The starting design is a 74-residue helical minibinder, and it does not settle into any reliable position on its target, a nucleotidyltransferase domain-containing protein from Vulcanisaeta. Every structure and outcome here is a computational prediction, with no assay behind it.

Target sequence: MLREFPWRDYGVVFAVLYGSRAWGGVVKGDWDIAVYLEDVERDADLQYALARFLGVRDEDVDLPVLNNYESIPCTLIISALGRGKLLYARDFNEYSTWILC

Starting binder: SIDFMVKEVLKAVEEGKGEEVIDEKIRIVEEAIGDEKARQKFYADIGKKGIKEEDKHDYLIALLTMLENMKDLQ

Folding the sequences together gives this model.
Amino acid sequence: MLREFPWRDYGVVFAVLYGSRAWGGVVKGDWDIAVYLEDVERDADLQYALARFLGVRDEDVDLPVLNNYESIPCTLIISALGRGKLLYARDFNEYSTWILC
Amino acid sequence: SIDFMVKEVLKAVEEGKGEEVIDEKIRIVEEAIGDEKARQKFYADIGKKGIKEEDKHDYLIALLTMLENMKDLQ
């Protein structure tokens, strides 16, 4: 289960599962996992590790790094991630402050 | 404020009462989603300013989801 993935070892501040897989339906397509990272340069290592953990190809994991999107309008953050399932947060206040704008 | 609500919930989780307190907050947010008077009071009570009318519903849904995420992680 993704909540058992070693998020801390990859410097993850928080991770949110979004898109169709967060809604619990049977779907095809990518695993959509948004992350905020301590070091954005670790994104490739994280994507590879998640793909191996899930048993899928690297290209089946869509891993937007939220650090790169801090200028995104609040409306888009709320509509895209506001219904997402929280997989990990080292400090819930960091997650809640970011997602609720 | 939302910050106080989050801290209250986290303290309740530490004390083993998290589900009860989270469920109470969920009911409050659900009432605000479904009833305009409750919604107006909710926004006044939390002091949230500058929310565009078009975002108000989605903000409450995000808050409900956040509370459900807190419940799932305890």

## Step 1: I61V and N69I

Both edits fall in the binder's fourth helix, where neither original residue has a known partner. The pair is predicted to hurt binding. Trimming a methyl group at 61 and swapping an amide for a hydrocarbon at 69 leaves the binder unplaced, so no contact explains the loss.

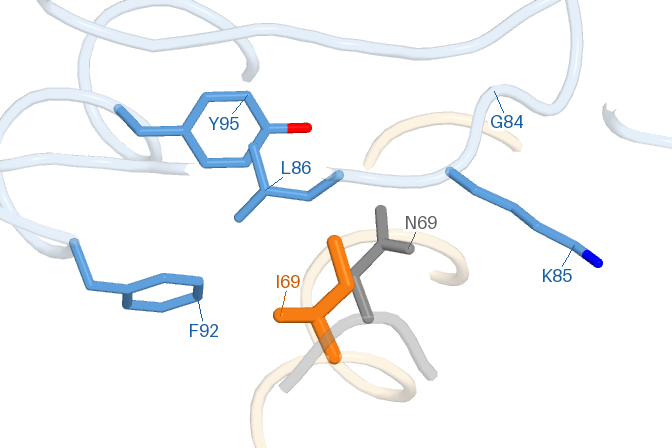
N69I with target G84, K85, L86, F92 and Y95, showing the old side chain in gray, the new one in orange and target residues in blue. In every panel, a dashed line is a polar contact in that particular model; the discussion ignores those that don't recur across predictions.

## Step 2: K48I and Y59H

K48I removes a charge from helix 3, and Y59H puts a smaller, more polar ring on helix 4. Together they decrease predicted affinity. The docking remains uncertain, and the two effects cannot be separated.

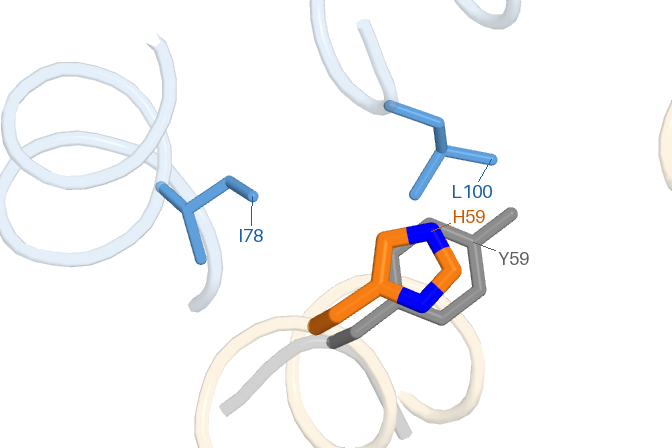
Y59H with target I78 and L100.

## Step 3: K48M

Methionine keeps much of the lysine's length and flexibility while dropping its charge. The edit registers as a probable no-op for predicted affinity, and the starting design stays the running best. That charge alone does not seem to be what prevents docking.

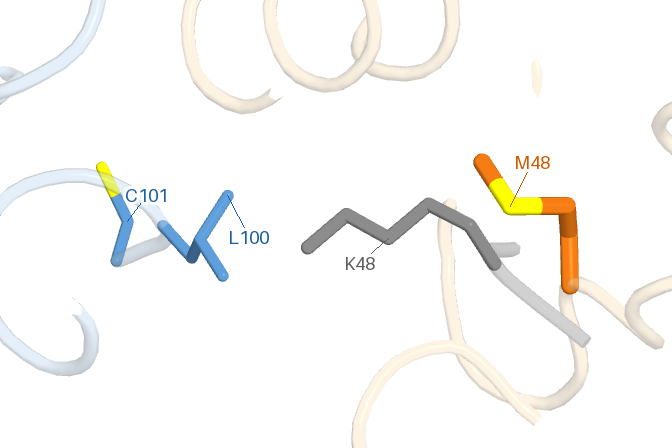
K48M with target L100 and C101.

## Step 4: D3G and N69T

D3G removes an acidic side chain near the start of helix 1, while N69T puts a branched, hydroxyl-bearing one on helix 4. The predicted consequence is weakened binding. Both newcomers are relatively poor helix formers, which may matter, but there is no dependable complex to inspect.

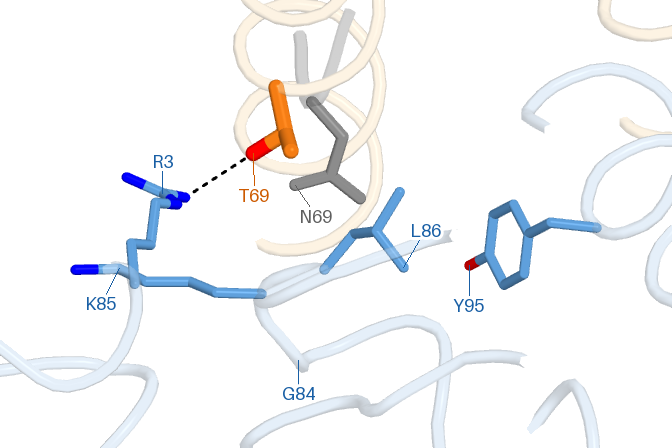
N69T with target R3, G84, K85, L86 and Y95.

## Step 5: N69M

Here the helix 4 asparagine alone changes, to a longer, nonpolar methionine. This makes computed binding weaker. The binder is still unplaced, but isoleucine, threonine and methionine have now all appeared here in poorer variants, suggesting that the amide is useful. Only this step isolates the position.

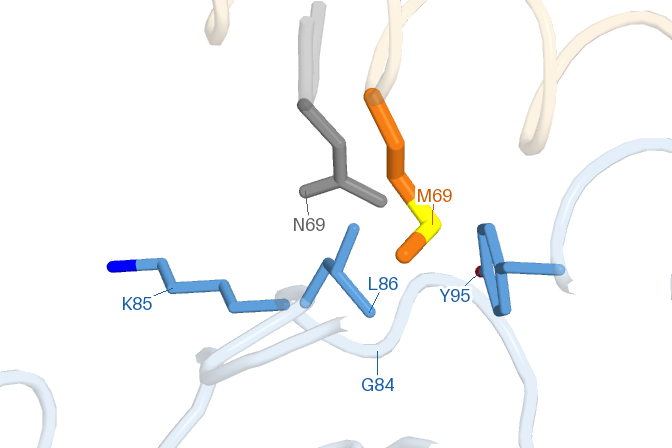
N69M with target G84, K85, L86 and Y95.

## Step 6: V6L and D55E

Each edit adds one carbon without changing the chemistry, V6L on helix 1 and D55E on helix 4. Predicted recognition of the target is poorer than in the running best, still the starting design. No trustworthy interface emerges to say why.

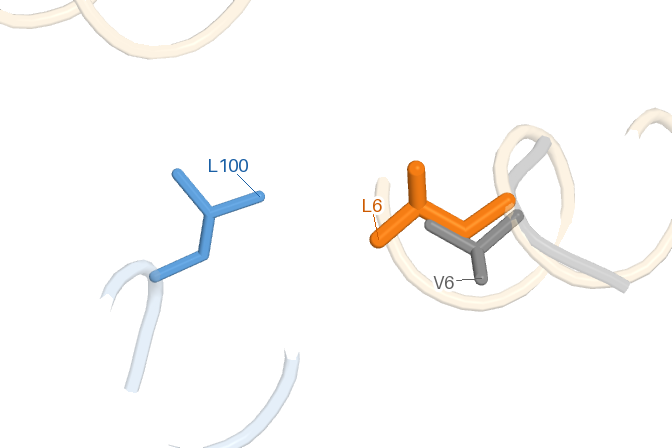
V6L with target L100, the old binder laid onto the new pose.

## Step 7: D55N and K71H

On helix 4, D55N neutralizes an acid and K71H replaces a long basic side chain with an imidazole ring. The pair seems to help predicted binding greatly, and it becomes the running best.

The binder now docks, with helix 4 lying against target R83, F92, S96, I99 and L100. Yet N55 only grazes target T75, and H71 has no lasting partner. Their contacts do not explain so large a gain, and neither edit can take the credit alone.

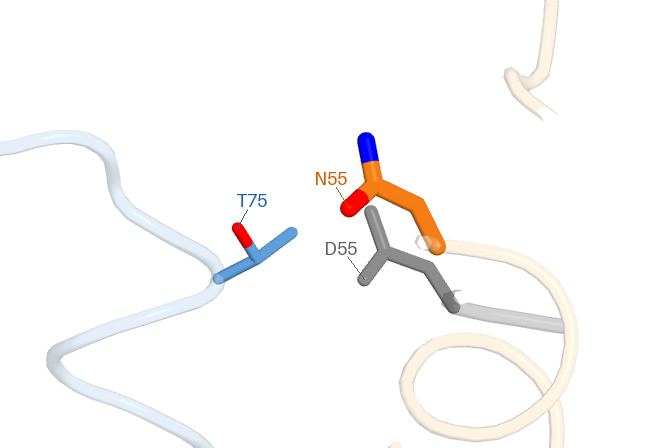
D55N with target T75.

## Step 8: L10Q and E68Y

L10 on helix 1 brushes target F92 and N93, while E68 on helix 4 forms a salt bridge with target R83. Replacing both hardly alters predicted affinity, and neither edit is kept.

Q10 hydrogen-bonds to the backbone of target F92 and packs against N93, whereas Y68 finds no steady partner. The binder shifts: its V13 gains target F92, its Y59 bonds to the L100 backbone and its M66 trades F92 for Y95, but its A62 and T65 leave I99. Gains and losses may simply cancel.

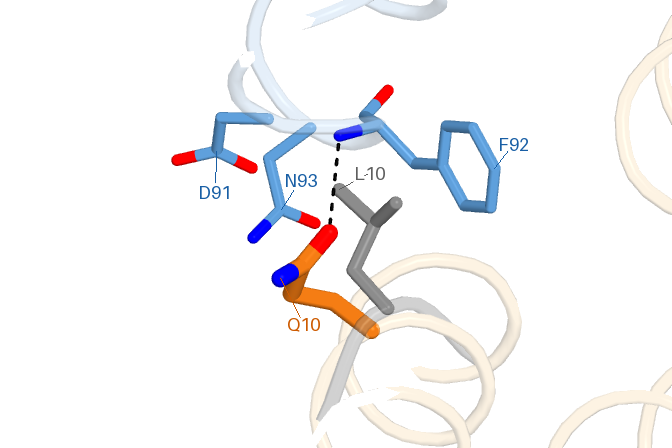
L10Q with target D91, F92 and N93, the old binder laid onto the new pose.

## Step 9: Y59Q and L63G

Both helix 4 residues meet target L100, Y59 lightly and L63 more closely. The edits raise the flag of a large predicted affinity loss, and the docking becomes unreliable. Removing an aromatic ring and a leucine probably strips the cover from that hydrophobic target residue, and glycine may also loosen the helix.

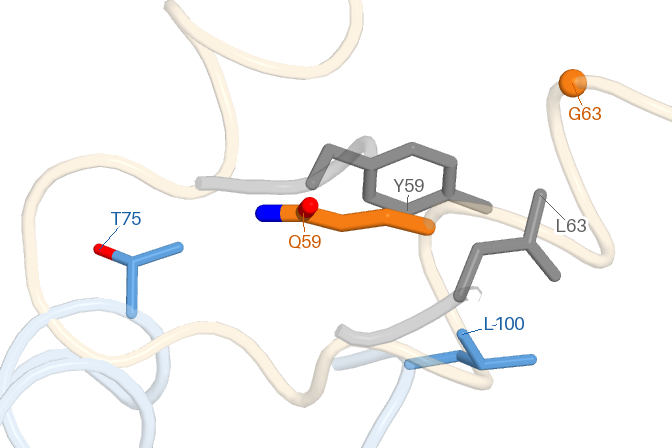
Y59Q and L63G with target T75 and L100, the variant laid onto the earlier design's pose.

## Step 10: D58E and E68W

On helix 4, D58 has no regular partner, and E68 pairs with target R83. The predicted consequence of these edits is greatly weakened binding, with no settled placement. Tryptophan cannot make the salt bridge, but step 8 lost it with little net cost, so the bulkier ring or the longer acid at 58 may be responsible.

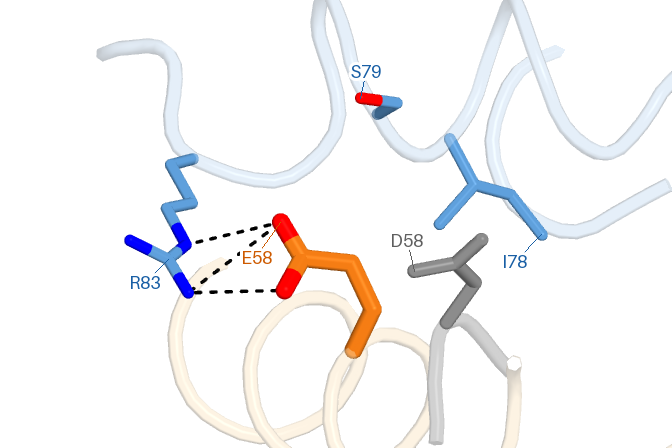
D58E with target I78, S79 and R83.

## Step 11: L64F

L64, on helix 4, makes only glancing contact with target R83. Phenylalanine there makes modelled binding far weaker and the pose doubtful. So slight a contact hardly accounts for this; the leucine may instead support the binder's own helical packing, where a rigid ring could fit badly.

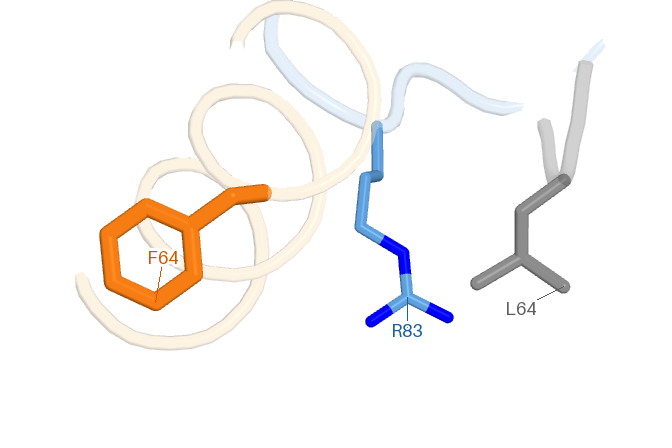
L64F with target R83, the variant laid onto the earlier design's pose.

## Step 12: I2L and T65Y

I2 on helix 1 just reaches target L100, and T65 on helix 4 rests against target R83 and I99. In this variant, predicted recognition is far poorer than in the running best, and the binder loses its footing. A tyrosine could be too large for the threonine's space, though I2L may contribute.

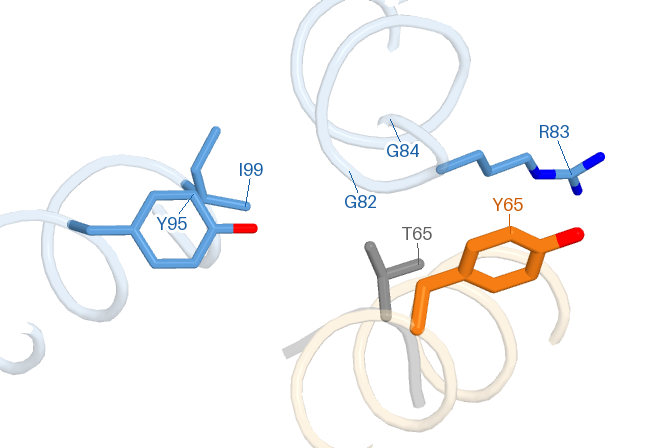
T65Y with target G82, R83, G84, Y95 and I99.

## Step 13: L73V

L73, at the end of helix 4, lies against target F92. Shortening it to valine seems to hurt predicted binding severely, leaving no clear pose. Valine is still hydrophobic, so the likely problem is reach and shape: it may fall short of the aromatic ring.

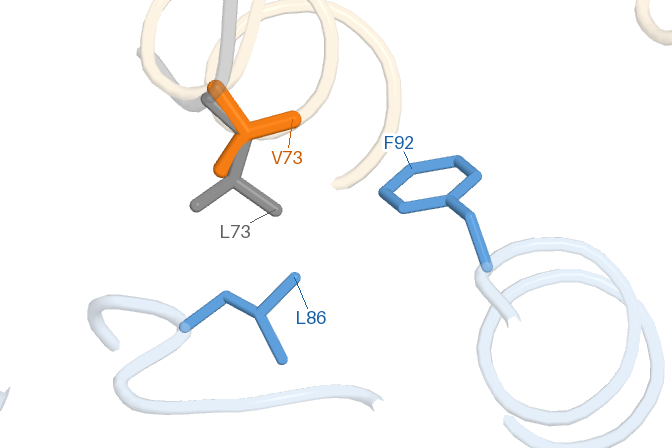
L73V with target L86 and F92.

## Step 14: M66A and D72T

M66 spans target F92, S96 and I99, while D72, also on helix 4, skims target R3. The two edits sharply decrease predicted affinity, and the binder no longer docks convincingly. Alanine would leave a gap in the middle of the interface, a plausible cause, although the acid near the target arginine disappears too.

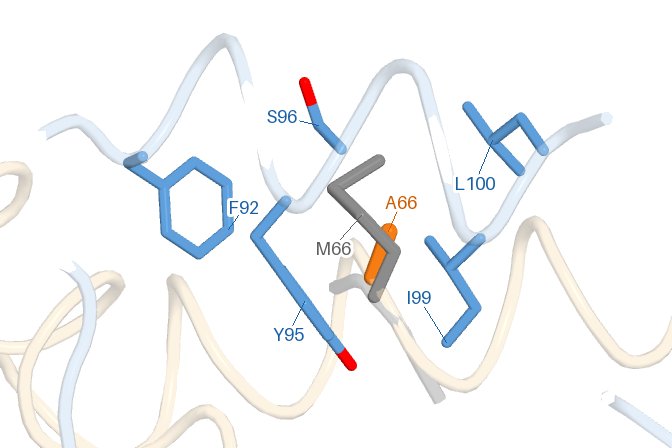
M66A with target F92, Y95, S96, I99 and L100, the variant laid onto the earlier design's pose.

## Step 15: V6T and Y59R

V6 on helix 1 lightly touches target S96, and Y59 on helix 4 does the same to target L100. The flag here is a large predicted affinity loss, with the placement uncertain. Both edits add polarity, and arginine seems a poor neighbour for a leucine. Histidine, glutamine and arginine at 59 have each accompanied a loss, though always alongside another edit.

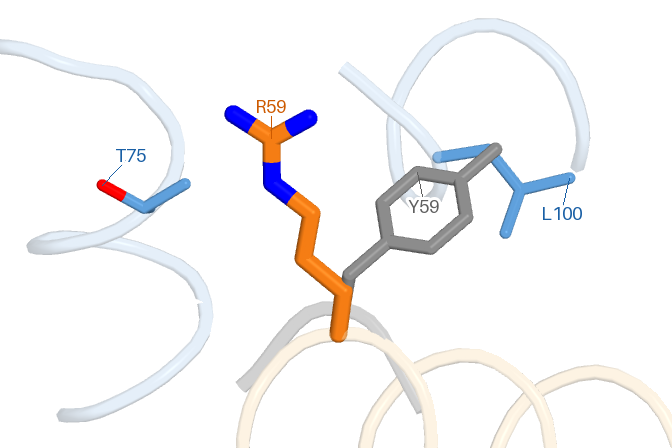
Y59R with target T75 and L100, the variant laid onto the earlier design's pose.

## Step 16: L64E

This edit puts an acid in place of the helix 4 leucine that grazes target R83. The predicted consequence is much weaker binding. No stable pose, and so no salt bridge, appears. With phenylalanine also unfavorable, the position probably needs leucine's particular combination of shape and hydrophobicity.

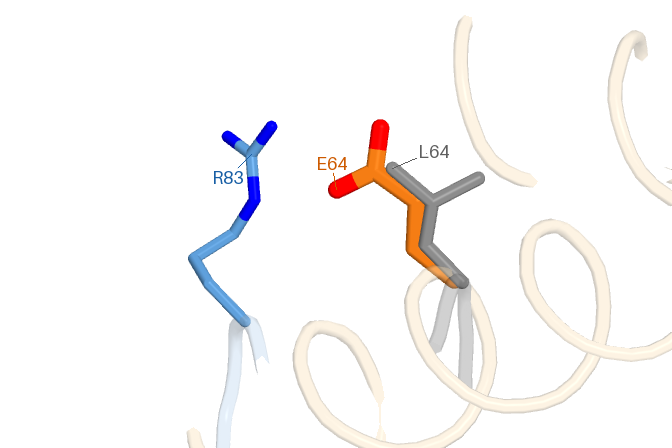
L64E with target R83.

## Step 17: L63T and L73G

These helix 4 leucines pack against target L100 and F92, respectively. Shrinking both makes computed binding far weaker, and the docking dissolves. This fits steps 9 and 13, and suggests that both hydrophobic target residues need a partner long enough to reach them.

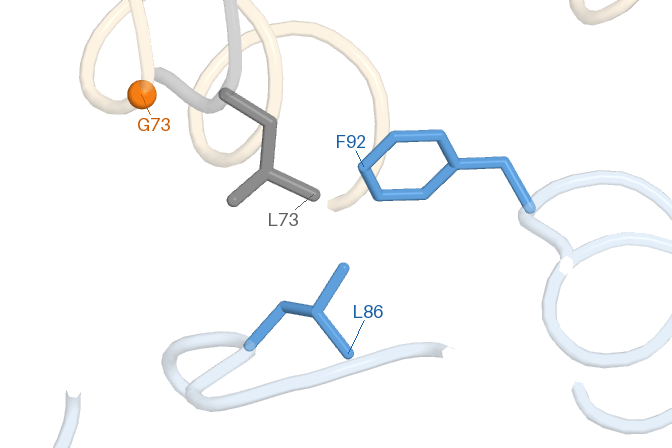
L73G with target L86 and F92.

## Step 18: L10N and N55D

L10 brushes target F92 and N93, and N55 grazes target T75; the second edit restores the original aspartate. Predicted recognition is greatly improved over the running best, and both edits are carried forward with K71H.

N10 packs against target N93 and hydrogen-bonds to its backbone and to target S96, while D55 sits more firmly on target T75. The binder shifts, so its V13 meets target F92, its E14 bonds to N93 and its Y59 packs on I78. Its A62 and T65 lose target I99, and its L63 loses L100. A short amide probably suits this polar spot better than leucine, though the two edits remain entangled. Evidently the good predicted fit does not require asparagine at 55.

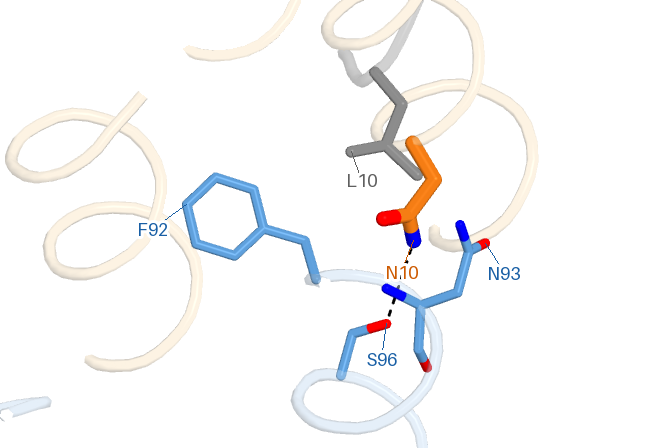
L10N with target F92, N93 and S96.

## Step 19: V13I

V13 on helix 1 packs against target F92. Isoleucine seems to help predicted binding, a clear gain, and the edit is kept. I13 holds the same partner, and binder M70 gains target S96, while binder E14 gives up its hydrogen bond to N93. The extra methyl group probably fills the space beside the ring more fully.

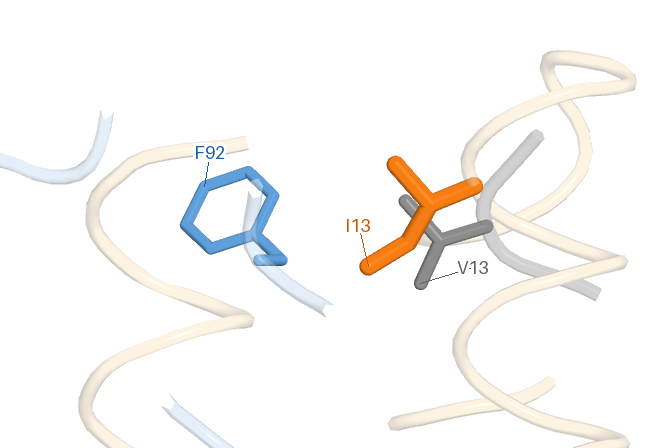
V13I with target F92.

## What this target wants

The step 19 design is the overall best, with a confidently modelled interface and far better predicted binding than the start. It carries L10N, V13I and K71H.

Final binder: SIDFMVKEVNKAIEEGKGEEVIDEKIRIVEEAIGDEKARQKFYADIGKKGIKEEDKHDYLIALLTMLENMHDLQ

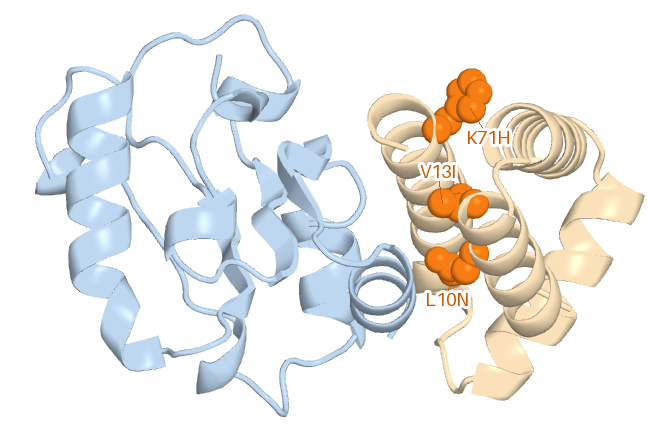
The whole final complex, target in pale blue and binder in pale orange, with side chains that differ from the start as orange spheres.

The predictions favor a long helix presenting substantial hydrophobic side chains. Binder M70, L73 and Q74 gather around target F92, joined by I13 from helix 1. Binder M66 covers target Y95, S96, I99 and L100. In the final model, binder Y59 and L63 both rest on L100, with the tyrosine also reaching I78 and bonding to the L100 backbone.

Compact polar residues are favored around that core. Binder N10 bonds to target N93 and S96, and N69 to target Y95 and the backbone of G84 and L86, which may explain its poor tolerance of replacement. Binder T65 bonds to the target G82 backbone, where the small A62 also packs. Binder D55 hydrogen-bonds to target T75, and D58 forms a salt bridge with target R83.

The predictions argue most directly against shortening L73, putting an aromatic or acid at 64, and putting methionine at 69. Paired edits also caution against shrinking 63 or 66, losing the tyrosine at 59, or adding bulk at 65. Histidine at 71 is worth retaining, since every well-docked design has it, though its role remains unexplained.